# Substitutions in an antibody Fv against a DUF4162 protein

The target, a DUF4162 domain-containing protein from unclassified Theionarchaea (possibly one domain of it): MEEAIRTENVTFLNDITEEDFDIPQISIVSVENRTVRFKVTGSMDDVIKHLSHFEIKDLVSRGVSVEDIFMHYYGD

The starting antibody Fv: VH: EVKLQESGPGLVAPSQSLSITCTVSGFSLSDYSVNWVRQPPGKGLEWLGMIYPRGPELYNSALKSRLSISKDNSKSQVFLKMNSLQTDDTARYYCARKKKLDGHFAIYYWGQGTSVTVSS VL: DIELTQSPASLAVSLGQRATISCRASKSDSSDGNNFMFWYQQKPGQPPKLLIYLASNRASGVPDRFWGSGSGTDFTLNIHPVEEEDAATYYCQHDAYGGITFGAGTKLEIK

This is the structural model for those sequences.
Amino acid sequence: MEEAIRTENVTFLNDITEEDFDIPQISIVSVENRTVRFKVTGSMDDVIKHLSHFEIKDLVSRGVSVEDIFMHYYGD
Amino acid sequence: EVKLQESGPGLVAPSQSLSITCTVSGFSLSDYSVNWVRQPPGKGLEWLGMIYPRGPELYNSALKSRLSISKDNSKSQVFLKMNSLQTDDTARYYCARKKKLDGHFAIYYWGQGTSVTVSS
Amino acid sequence: DIELTQSPASLAVSLGQRATISCRASKSDSSDGNNFMFWYQQKPGQPPKLLIYLASNRASGVPDRFWGSGSGTDFTLNIHPVEEEDAATYYCQHDAYGGITFGAGTKLEIK
Repeated sequence: MEEAIRTENVTFLNDITEEDFDIPQISIVSVENRTVRFKVTGSMDDVIKHLSHFEIKDLVSRGVSVEDIFMHYYGD
Repeated sequence: EVKLQESGPGLVAPSQSLSITCTVSGFSLSDYSVNWVRQPPGKGLEWLGMIYPRGPELYNSALKSRLSISKDNSKSQVFLKMNSLQTDDTARYYCARKKKLDGHFAIYYWGQGTSVTVSS
Repeated sequence: DIELTQSPASLAVSLGQRATISCRASKSDSSDGNNFMFWYQQKPGQPPKLLIYLASNRASGVPDRFWGSGSGTDFTLNIHPVEEEDAATYYCQHDAYGGITFGAGTKLEIK
């Protein structure tokens, strides 16, 4: 369950393109201006190495909290 | 119309450097990667490397120490440099661009290639 | 780095028969993702032409007699029925973090 919901959110200092991140180790959720949101489906080490080629402003790794699971299950 | 055209020296002496220019039209180098592929006479395809739209480069690990890829977006040109040539670097050199297919990219557009012979 | 092993290196097939070409990757880069395997046709004096993308999808204008299959590490290109114009060399290609790898190629001849 945790892996299926986990997303990464990376914001870059410069504009990016979808092709910059078309690699097998990630599944892109969205690319908006300078931010890519994706799920890691392969080696995190390979993903980090790929990201290191770009100038990064911020990286946010988000898992599912107990509150999020509770709201999903009981909120509907 | 998407076009790529390679231009190179034709004949190069061993131990010298190779420089090939890929001139593109019909698209912006700020939007698409460009890949370099070579093919020795009568042999298979060998990927040399690529340059991402934002400028990161990736190289065939076996050749990385001898290769350099760069570009000038304003001139619509991509450059391949290979040092320390040997006779087995004799090949046809292609540049190629990917096309987006079902949310992913595949090499689709090819130049005609330029023939390079490394000989004394 | 992923190595691709194509087999056979060459084959001769009678018109109307089936040609089957195998490509084996030394490892899989994805646990549950897309299969980043591609197939190209190359005739003498021409650049390669994309036939199959993402293991099983035909590129635009590619006849139905070409189809790809497989997942993980084992992939195939099938041609049935084989026609004279199919005489060519066929390459598999993998797209991964570390770059692009081509198989060594399979030469198809028509008997």

Binder residues are prefixed H: (heavy chain) or L: (light chain), target residues have no prefix, and numbering is sequential along each chain. All structures and changes in binding are computer predictions, not laboratory measurements.

The site centres on an acidic stretch: helical Glu18, Glu19 and Asp20, then Asp22 in a loop. The heavy chain covers this stretch and reaches His50, His53 and Phe54, while the light chain meets Pro24, Thr41 and the helix around Asp46. Each variant is compared with the parent sequence, the best design up to that point.

## 1. H:Tyr52 to Arg, L:Tyr97 to Trp

Q: H:Tyr52 in CDR-H2 rests against Asp20 and His50, and L:Tyr97 in CDR-L3 against Asp46, Lys49 and His50. Does this variant lose predicted affinity?

A: No, it gains predicted affinity and becomes the parent sequence. H:Arg52 keeps the old contacts and adds a hydrogen bond to the Asp22 backbone, while L:Trp97 meets Ile23, Gln25 and Asp46. Arginine plausibly suits the acidic surroundings, but either substitution could be responsible.

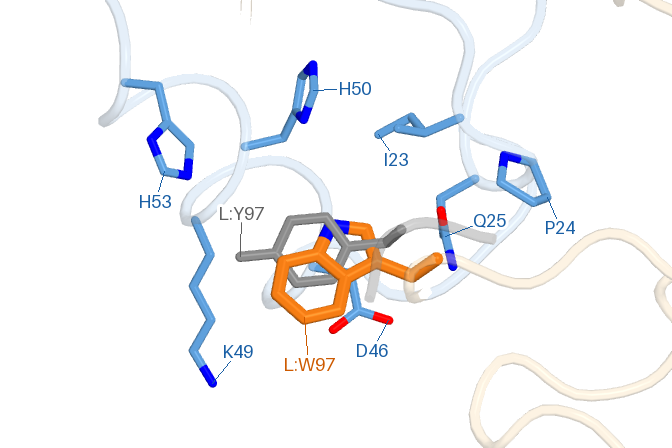
L:Tyr97 to Trp near Ile23, Gln25 and Asp46, with the old side chain gray, the new one orange and target residues blue. Dashes in these pictures mark polar contacts in a single prediction; the text counts only contacts that most of the models share.

## 2. H:Tyr32 to Trp, H:Arg52 to Tyr, H:Lys98 to Met, L:Phe36 to Leu

Q: H:Tyr32 touches Glu19, H:Arg52 bonds to the Asp22 backbone, H:Lys98 forms a salt bridge with Asp22, and L:Phe36 touches Pro24. Do these substitutions make a better predicted binder?

A: No, a far worse one, with no reliably modelled complex. Removing positive charges around Asp22 is a likely cause.

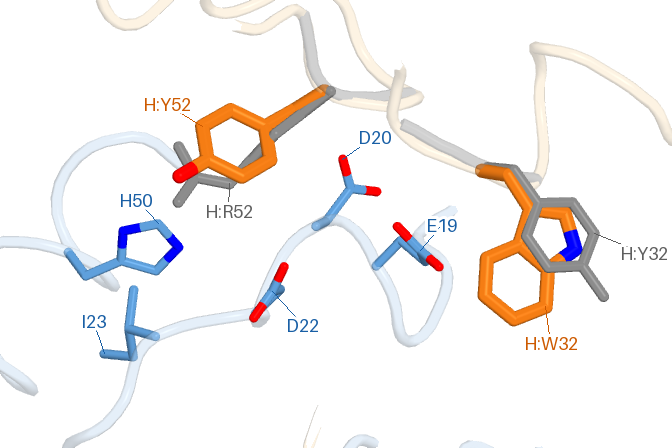
H:Arg52 to Tyr and H:Tyr32 to Trp, overlaid on the parent pose near Glu19, Asp20 and Asp22.

## 3. H:Pro53 to Thr, H:Gly103 to Lys, H:Phe105 to Leu, L:Asp95 to Gly

Q: H:Pro53 and H:Phe105 lie along the acidic stretch, H:Gly103 bonds backbone to backbone with Ile28, and L:Asp95 grazes Pro24. What happens to predicted affinity?

A: It falls sharply, and the binder cannot be placed with confidence. Disturbing the close fit of CDR-H2 and CDR-H3 may be responsible.

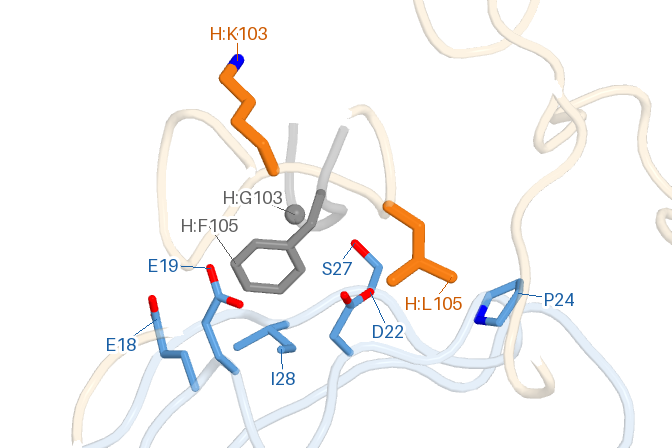
H:Phe105 to Leu and H:Gly103 to Lys, overlaid on the parent pose near Glu18, Asp22 and Ile28.

## 4. L:Phe36 to Leu, L:Ala59 to Leu, L:Asp95 to Ala, L:Ala96 to Ser

Q: L:Phe36 in CDR-L1 leans on Pro24, which L:Asp95 and L:Ala96 in CDR-L3 only brush. L:Ala59 in CDR-L2 has no consistent target contact. Is predicted affinity lost?

A: No, it rises, and all four substitutions join the parent sequence. L:Leu36 still meets Pro24, and the essentially unchanged contacts do not explain the gain. Removing a negative charge near an acidic target may help.

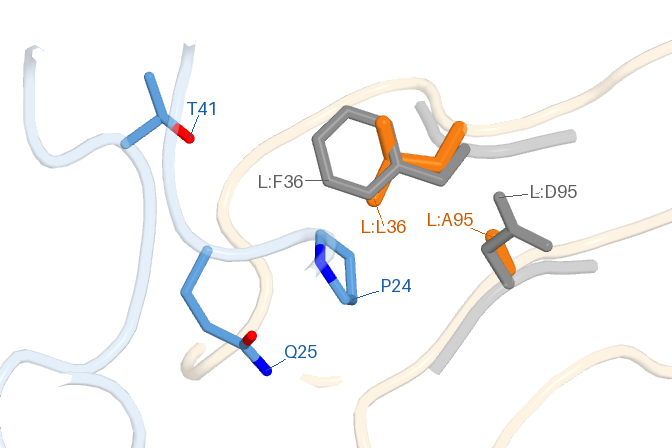
L:Phe36 to Leu and L:Asp95 to Ala near Pro24, Gln25 and Thr41.

## 5. H:Arg54 to Lys, L:Ser31 to Asn

Q: H:Arg54 in CDR-H2 touches Asp15 and bonds through its backbone to Asp20. L:Ser31 in CDR-L1 pairs its backbone with that of Ser43. Is the variant a better predicted binder?

A: No, a worse one. H:Lys54 keeps the arginine's contacts, but L:Asn31 trades Ser43 for Thr41 and the Pro24 backbone, and H:Pro56 leaves Phe54. The rearranged light-chain contacts may account for the drop, though the lysine could contribute.

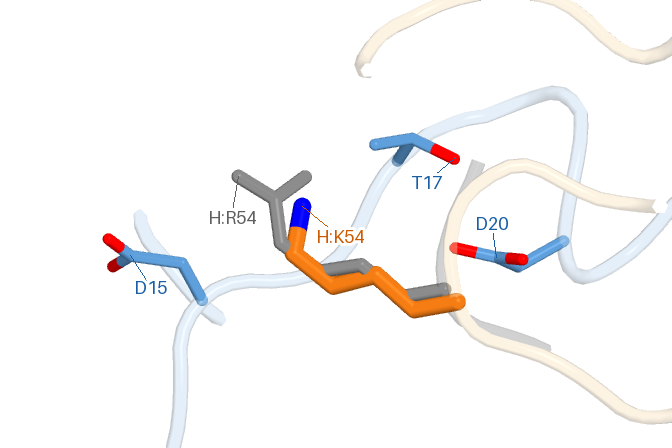
H:Arg54 to Lys near Asp15, Thr17 and Asp20.

## 6. H:Phe105 to Arg, L:Ser31 to Tyr

Q: H:Phe105 in CDR-H3 sits among Glu18, Glu19, Asp22 and Ile28, and L:Ser31 holds Ser43. What does replacing them do to predicted affinity?

A: It lowers it greatly. H:Arg105 forms salt bridges with Glu18 and Glu19 but leaves Ile28, as does H:Gly103. L:Tyr31 moves to Pro24, Gln25 and Gly42. The new charge pairing apparently cannot make up for the disrupted packing and backbone bonds.

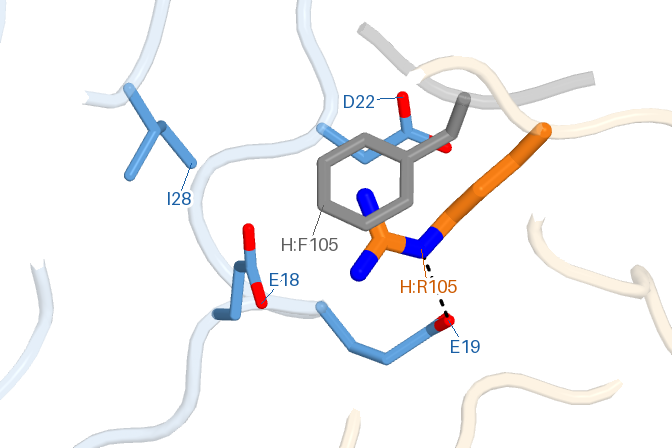
H:Phe105 to Arg among Glu18, Glu19, Asp22 and Ile28.

## 7. H:Arg52 to Thr, H:Lys100 to Arg

Q: H:Arg52 spans Asp20, Asp22 and His50. H:Lys100 in CDR-H3 touches Ile28 and forms a salt bridge with Glu18. Does this variant lose predicted affinity?

A: Yes, a great deal. H:Arg100 keeps the lysine's contacts and adds a bond to the Ile28 backbone, but H:Thr52 has no lasting hold on the target. Threonine is probably too short to stand in for arginine.

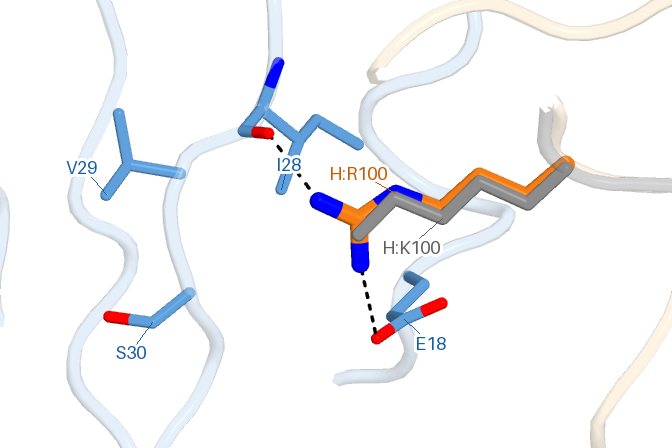
H:Lys100 to Arg near Glu18 and Ile28.

## 8. H:Tyr32 to His, H:Pro56 to Ile

Q: H:Tyr32 in CDR-H1 lies against Glu19, and H:Pro56 in CDR-H2 against His50, His53 and Phe54. Does the pair improve predicted binding?

A: No, it is far worse. H:His32 gains a hydrogen bond to Glu19 while H:Ser33 loses one. H:Ile56 leaves His50, and the H:Gly55 backbone releases Asp20. Proline may be maintaining a useful loop shape.

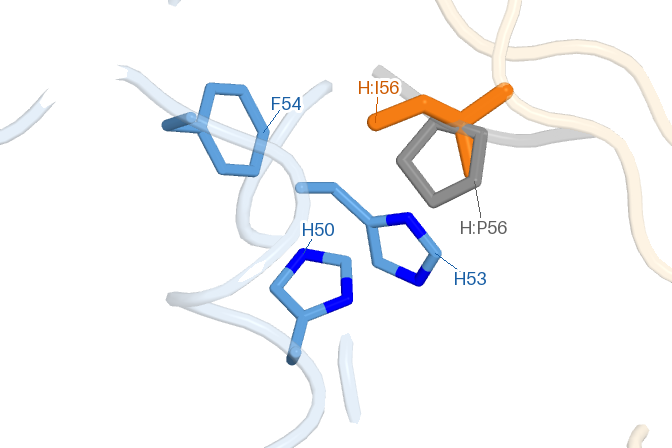
H:Pro56 to Ile near His50, His53 and Phe54.

## 9. H:Arg52 to Leu, H:Lys98 to Met

Q: H:Arg52 in CDR-H2 bonds to the backbone of Asp22, and H:Lys98 in CDR-H3 pairs with its side chain. How does predicted affinity respond?

A: It drops steeply, and no dependable pose emerges. Neither nonpolar side chain can supply those interactions, which suggests, as in variant 2, that Asp22 favors positive partners.

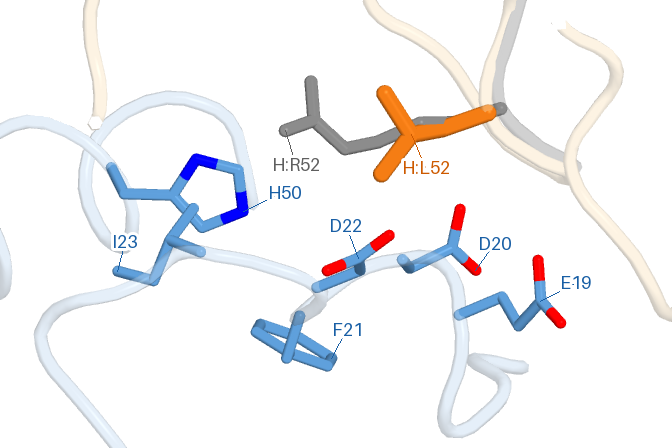
H:Arg52 to Leu, overlaid on the parent pose near Asp20, Asp22 and His50.

## 10. H:Tyr32 to His, H:Gly55 to Asn, L:Asp32 to Val, L:Asn34 to Arg

Q: H:Tyr32 touches Glu19, and the H:Gly55 backbone bonds to Asp20. In CDR-L1, L:Asp32 bonds to Gln25 and L:Asn34 to Thr41. Does the variant lose predicted affinity?

A: Yes, heavily. H:His32 bonds to Glu19 and H:Asn55 to the Asp20 backbone, but L:Val32 shifts to Pro24, L:Arg34 finds no steady partner, and H:Arg52 loses its contacts. The damage seems spread over both chains.

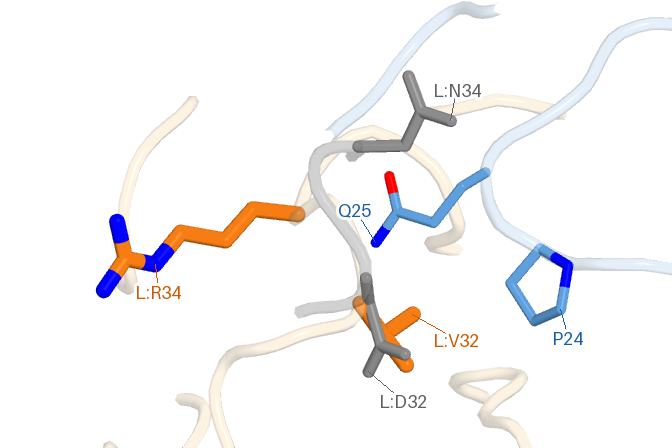
L:Asp32 to Val and L:Asn34 to Arg near Pro24 and Gln25, with the parent overlaid on the variant's pose.

## 11. H:Pro53 to Asp, L:Gly33 to Asn

Q: H:Pro53 in CDR-H2 nestles against Thr17, Glu19 and Asp20, while L:Gly33 in CDR-L1 skims Thr41 and Gly42. Is this a better predicted binder?

A: No, a much worse one. Neither new residue stays in contact, and H:Arg52 disengages, although H:Arg54 gains a salt bridge with Asp20. Threonine at H:53 also accompanies a large drop, so proline's shape may matter, with charge repulsion an added cost here.

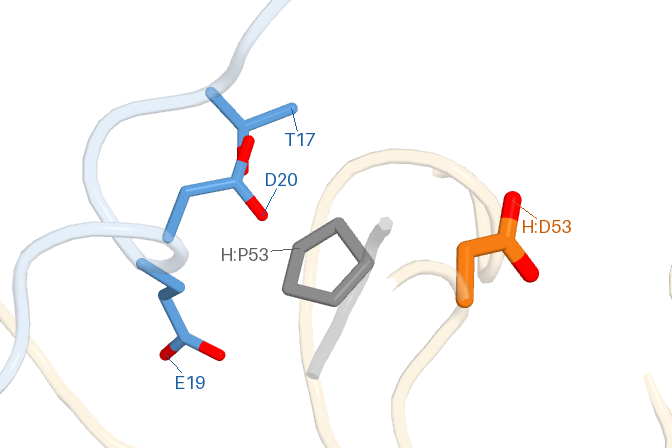
H:Pro53 to Asp near Thr17, Glu19 and Asp20.

## 12. H:Gly103 to Asn, H:Phe105 to Ile

Q: In CDR-H3, H:Gly103 bonds to the Ile28 backbone, and H:Phe105 bridges Ile28 and the acidic stretch. What do these substitutions do to predicted affinity?

A: They lower it severely, leaving the binder's position uncertain. Asparagine may strain the loop, and branched isoleucine may fit poorly where a flat ring lies.

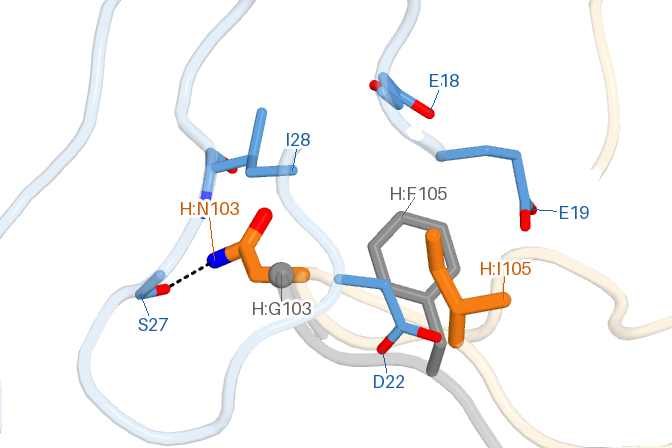
H:Phe105 to Ile and H:Gly103 to Asn near Glu18, Asp22 and Ile28.

## 13. H:Arg54 to Leu, L:Asp32 to Tyr

Q: H:Arg54 contacts Asp15 and Asp20, and L:Asp32 hydrogen-bonds to Gln25. Is predicted affinity lost?

A: Yes, by a wide margin. H:Leu54 keeps the backbone bond to Asp20 but moves from Asp15 to Ile16, L:Tyr32 makes no consistent contact, and H:Pro56 leaves His50. Losing the Gln25 bond or arginine's fit beside Asp15 could explain this.

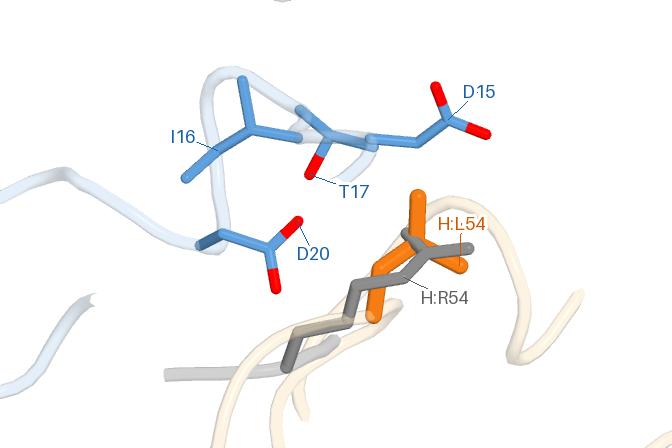
H:Arg54 to Leu near Asp15, Ile16 and Asp20.

## 14. H:Gly103 to Pro, L:Trp97 to Phe

Q: H:Gly103 pairs with Ile28, and in this parent sequence L:Trp97 covers Ile23, Asp46, Lys49 and His50. Does predicted binding improve?

A: No, it is far worse, with no trustworthy pose. Proline restricts the backbone and lacks an amide hydrogen, so it probably disrupts the pairing with Ile28. The smaller ring at L:97 may also contribute.

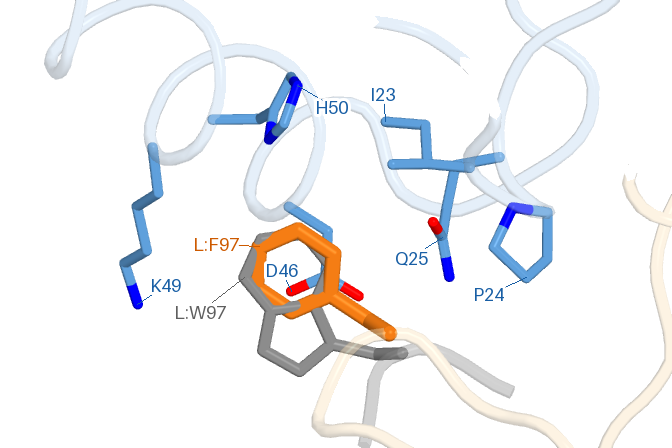
L:Trp97 to Phe near Ile23, Asp46, Lys49 and His50.

## 15. H:Tyr32 to Ser, H:Ser33 to Trp

Q: In CDR-H1, H:Tyr32 rests on Glu19, and H:Ser33 bonds to it through backbone and side chain. What is the effect on predicted affinity?

A: It falls a long way, and the complex is too uncertain to read contacts from. Tryptophan lacks serine's hydroxyl and may crowd Glu19, while H:Ser32 offers less packing surface.

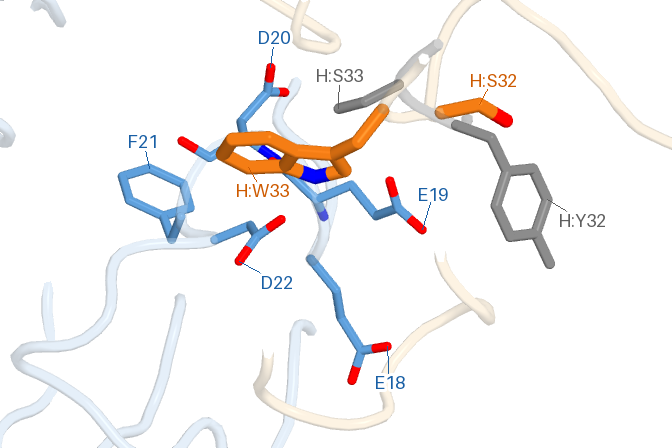
H:Ser33 to Trp and H:Tyr32 to Ser, overlaid on the parent pose near Glu18, Glu19 and Asp20.

## 16. H:Ser30 to Thr, H:Gly103 to Asp

Q: H:Ser30 in CDR-H1 just reaches Thr17, and H:Gly103 bonds to the target strand at Ile28. Does this variant lose predicted affinity?

A: Yes, the loss is large. H:Thr30 still grazes Thr17, but H:Asp103 bonds to Ser27 instead of Ile28, and H:Arg52 and H:Lys98 loosen around Asp22. Replacing the glycine is the likelier cause.

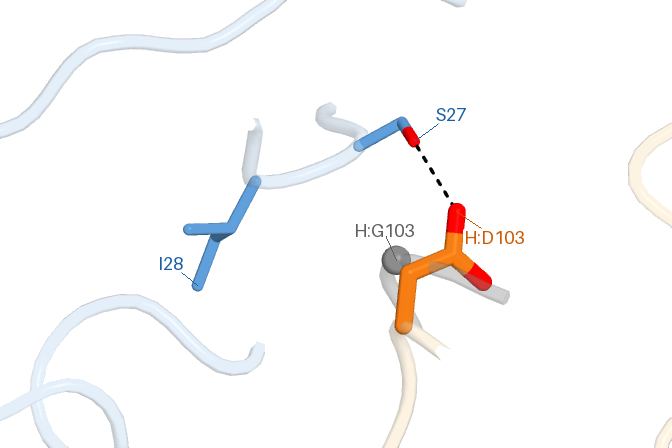
H:Gly103 to Asp near Ser27 and Ile28.

## 17. H:Ser33 to Glu, L:Ser31 to Ala

Q: H:Ser33 hydrogen-bonds to Glu19, and L:Ser31 to the Ser43 backbone. Does replacing them make a better predicted binder?

A: No, a far worse one, without a well-defined pose. Alanine could in principle keep a backbone bond, so suspicion falls on H:Glu33, which is larger than serine and may repel Glu19.

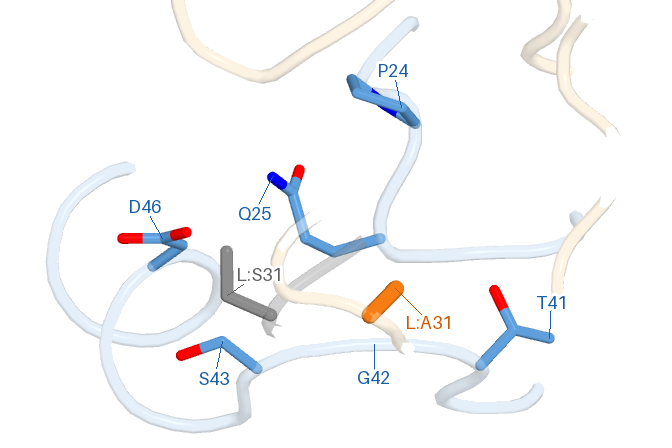
L:Ser31 to Ala, overlaid on the parent pose near Thr41, Gly42 and Ser43.

## 18. H:Leu58 to Asp, H:Lys100 to Leu

Q: H:Leu58 in CDR-H2 has no regular target contact. H:Lys100 touches Ile28 and forms a salt bridge with Glu18. What do the substitutions do to predicted affinity?

A: They raise it, and both are kept. H:Asp58 remains out of steady contact, and H:Leu100 only brushes Glu18. H:Ser33 gains packing with Glu19 and H:Met50 with Asp22, while H:Pro56 leaves Phe54 and L:Trp97 leaves Lys49. The salt bridge appears dispensable, but the contacts do not clearly explain the gain.

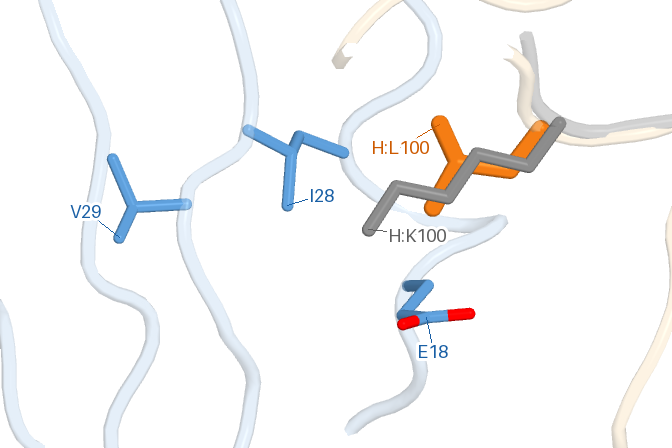
H:Lys100 to Leu near Glu18, Ile28 and Val29.

## What this target wants from a binder

Variant 18, which also carries the substitutions of variants 1 and 4, is the best design overall. Its interface is confidently modelled, and it is predicted to bind far better than the starting Fv.

Its sequence: VH: EVKLQESGPGLVAPSQSLSITCTVSGFSLSDYSVNWVRQPPGKGLEWLGMIRPRGPEDYNSALKSRLSISKDNSKSQVFLKMNSLQTDDTARYYCARKKLLDGHFAIYYWGQGTSVTVSS VL: DIELTQSPASLAVSLGQRATISCRASKSDSSDGNNLMFWYQQKPGQPPKLLIYLASNRLSGVPDRFWGSGSGTDFTLNIHPVEEEDAATYYCQHASWGGITFGAGTKLEIK

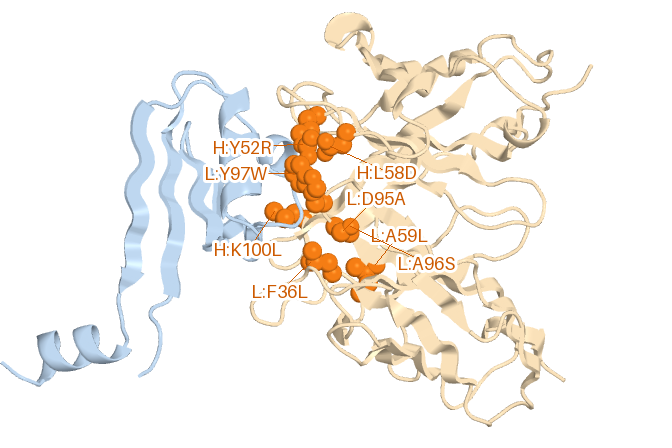
The whole final complex, with the target pale blue, the binder pale orange and side chains that differ from the start as orange spheres.

No substitution is tested alone, so each positional preference is an inference. The predictions favor long, positive side chains around Asp22, supplied by H:Arg52 and H:Lys98. At Glu19 they favor the small hydroxyl side chain of H:Ser33 beside aromatic H:Tyr32. In CDR-H2, H:Pro53, H:Arg54, H:Gly55 and H:Pro56 seem to shape the loop against Asp20 and the His50 helix. In CDR-H3, the preference is for H:Gly103, whose backbone pairs with Ile28, and the flat ring of H:Phe105.

On the light chain, the favored design has large, aromatic L:Trp97 against Gln25 and Asp46, nonpolar L:Leu36 on Pro24, and polar L:Asn34 bonding to Thr41.

The predictions disfavor acidic residues at H:33, H:53 and H:103, bulk at H:33 or H:103, and disruption of the CDR-L1 hydrogen bonds. Nor do they reward positive charge everywhere on this acidic site: the H:Arg105 variant adds salt bridges and fares far worse, while the best design gives up the one at H:100.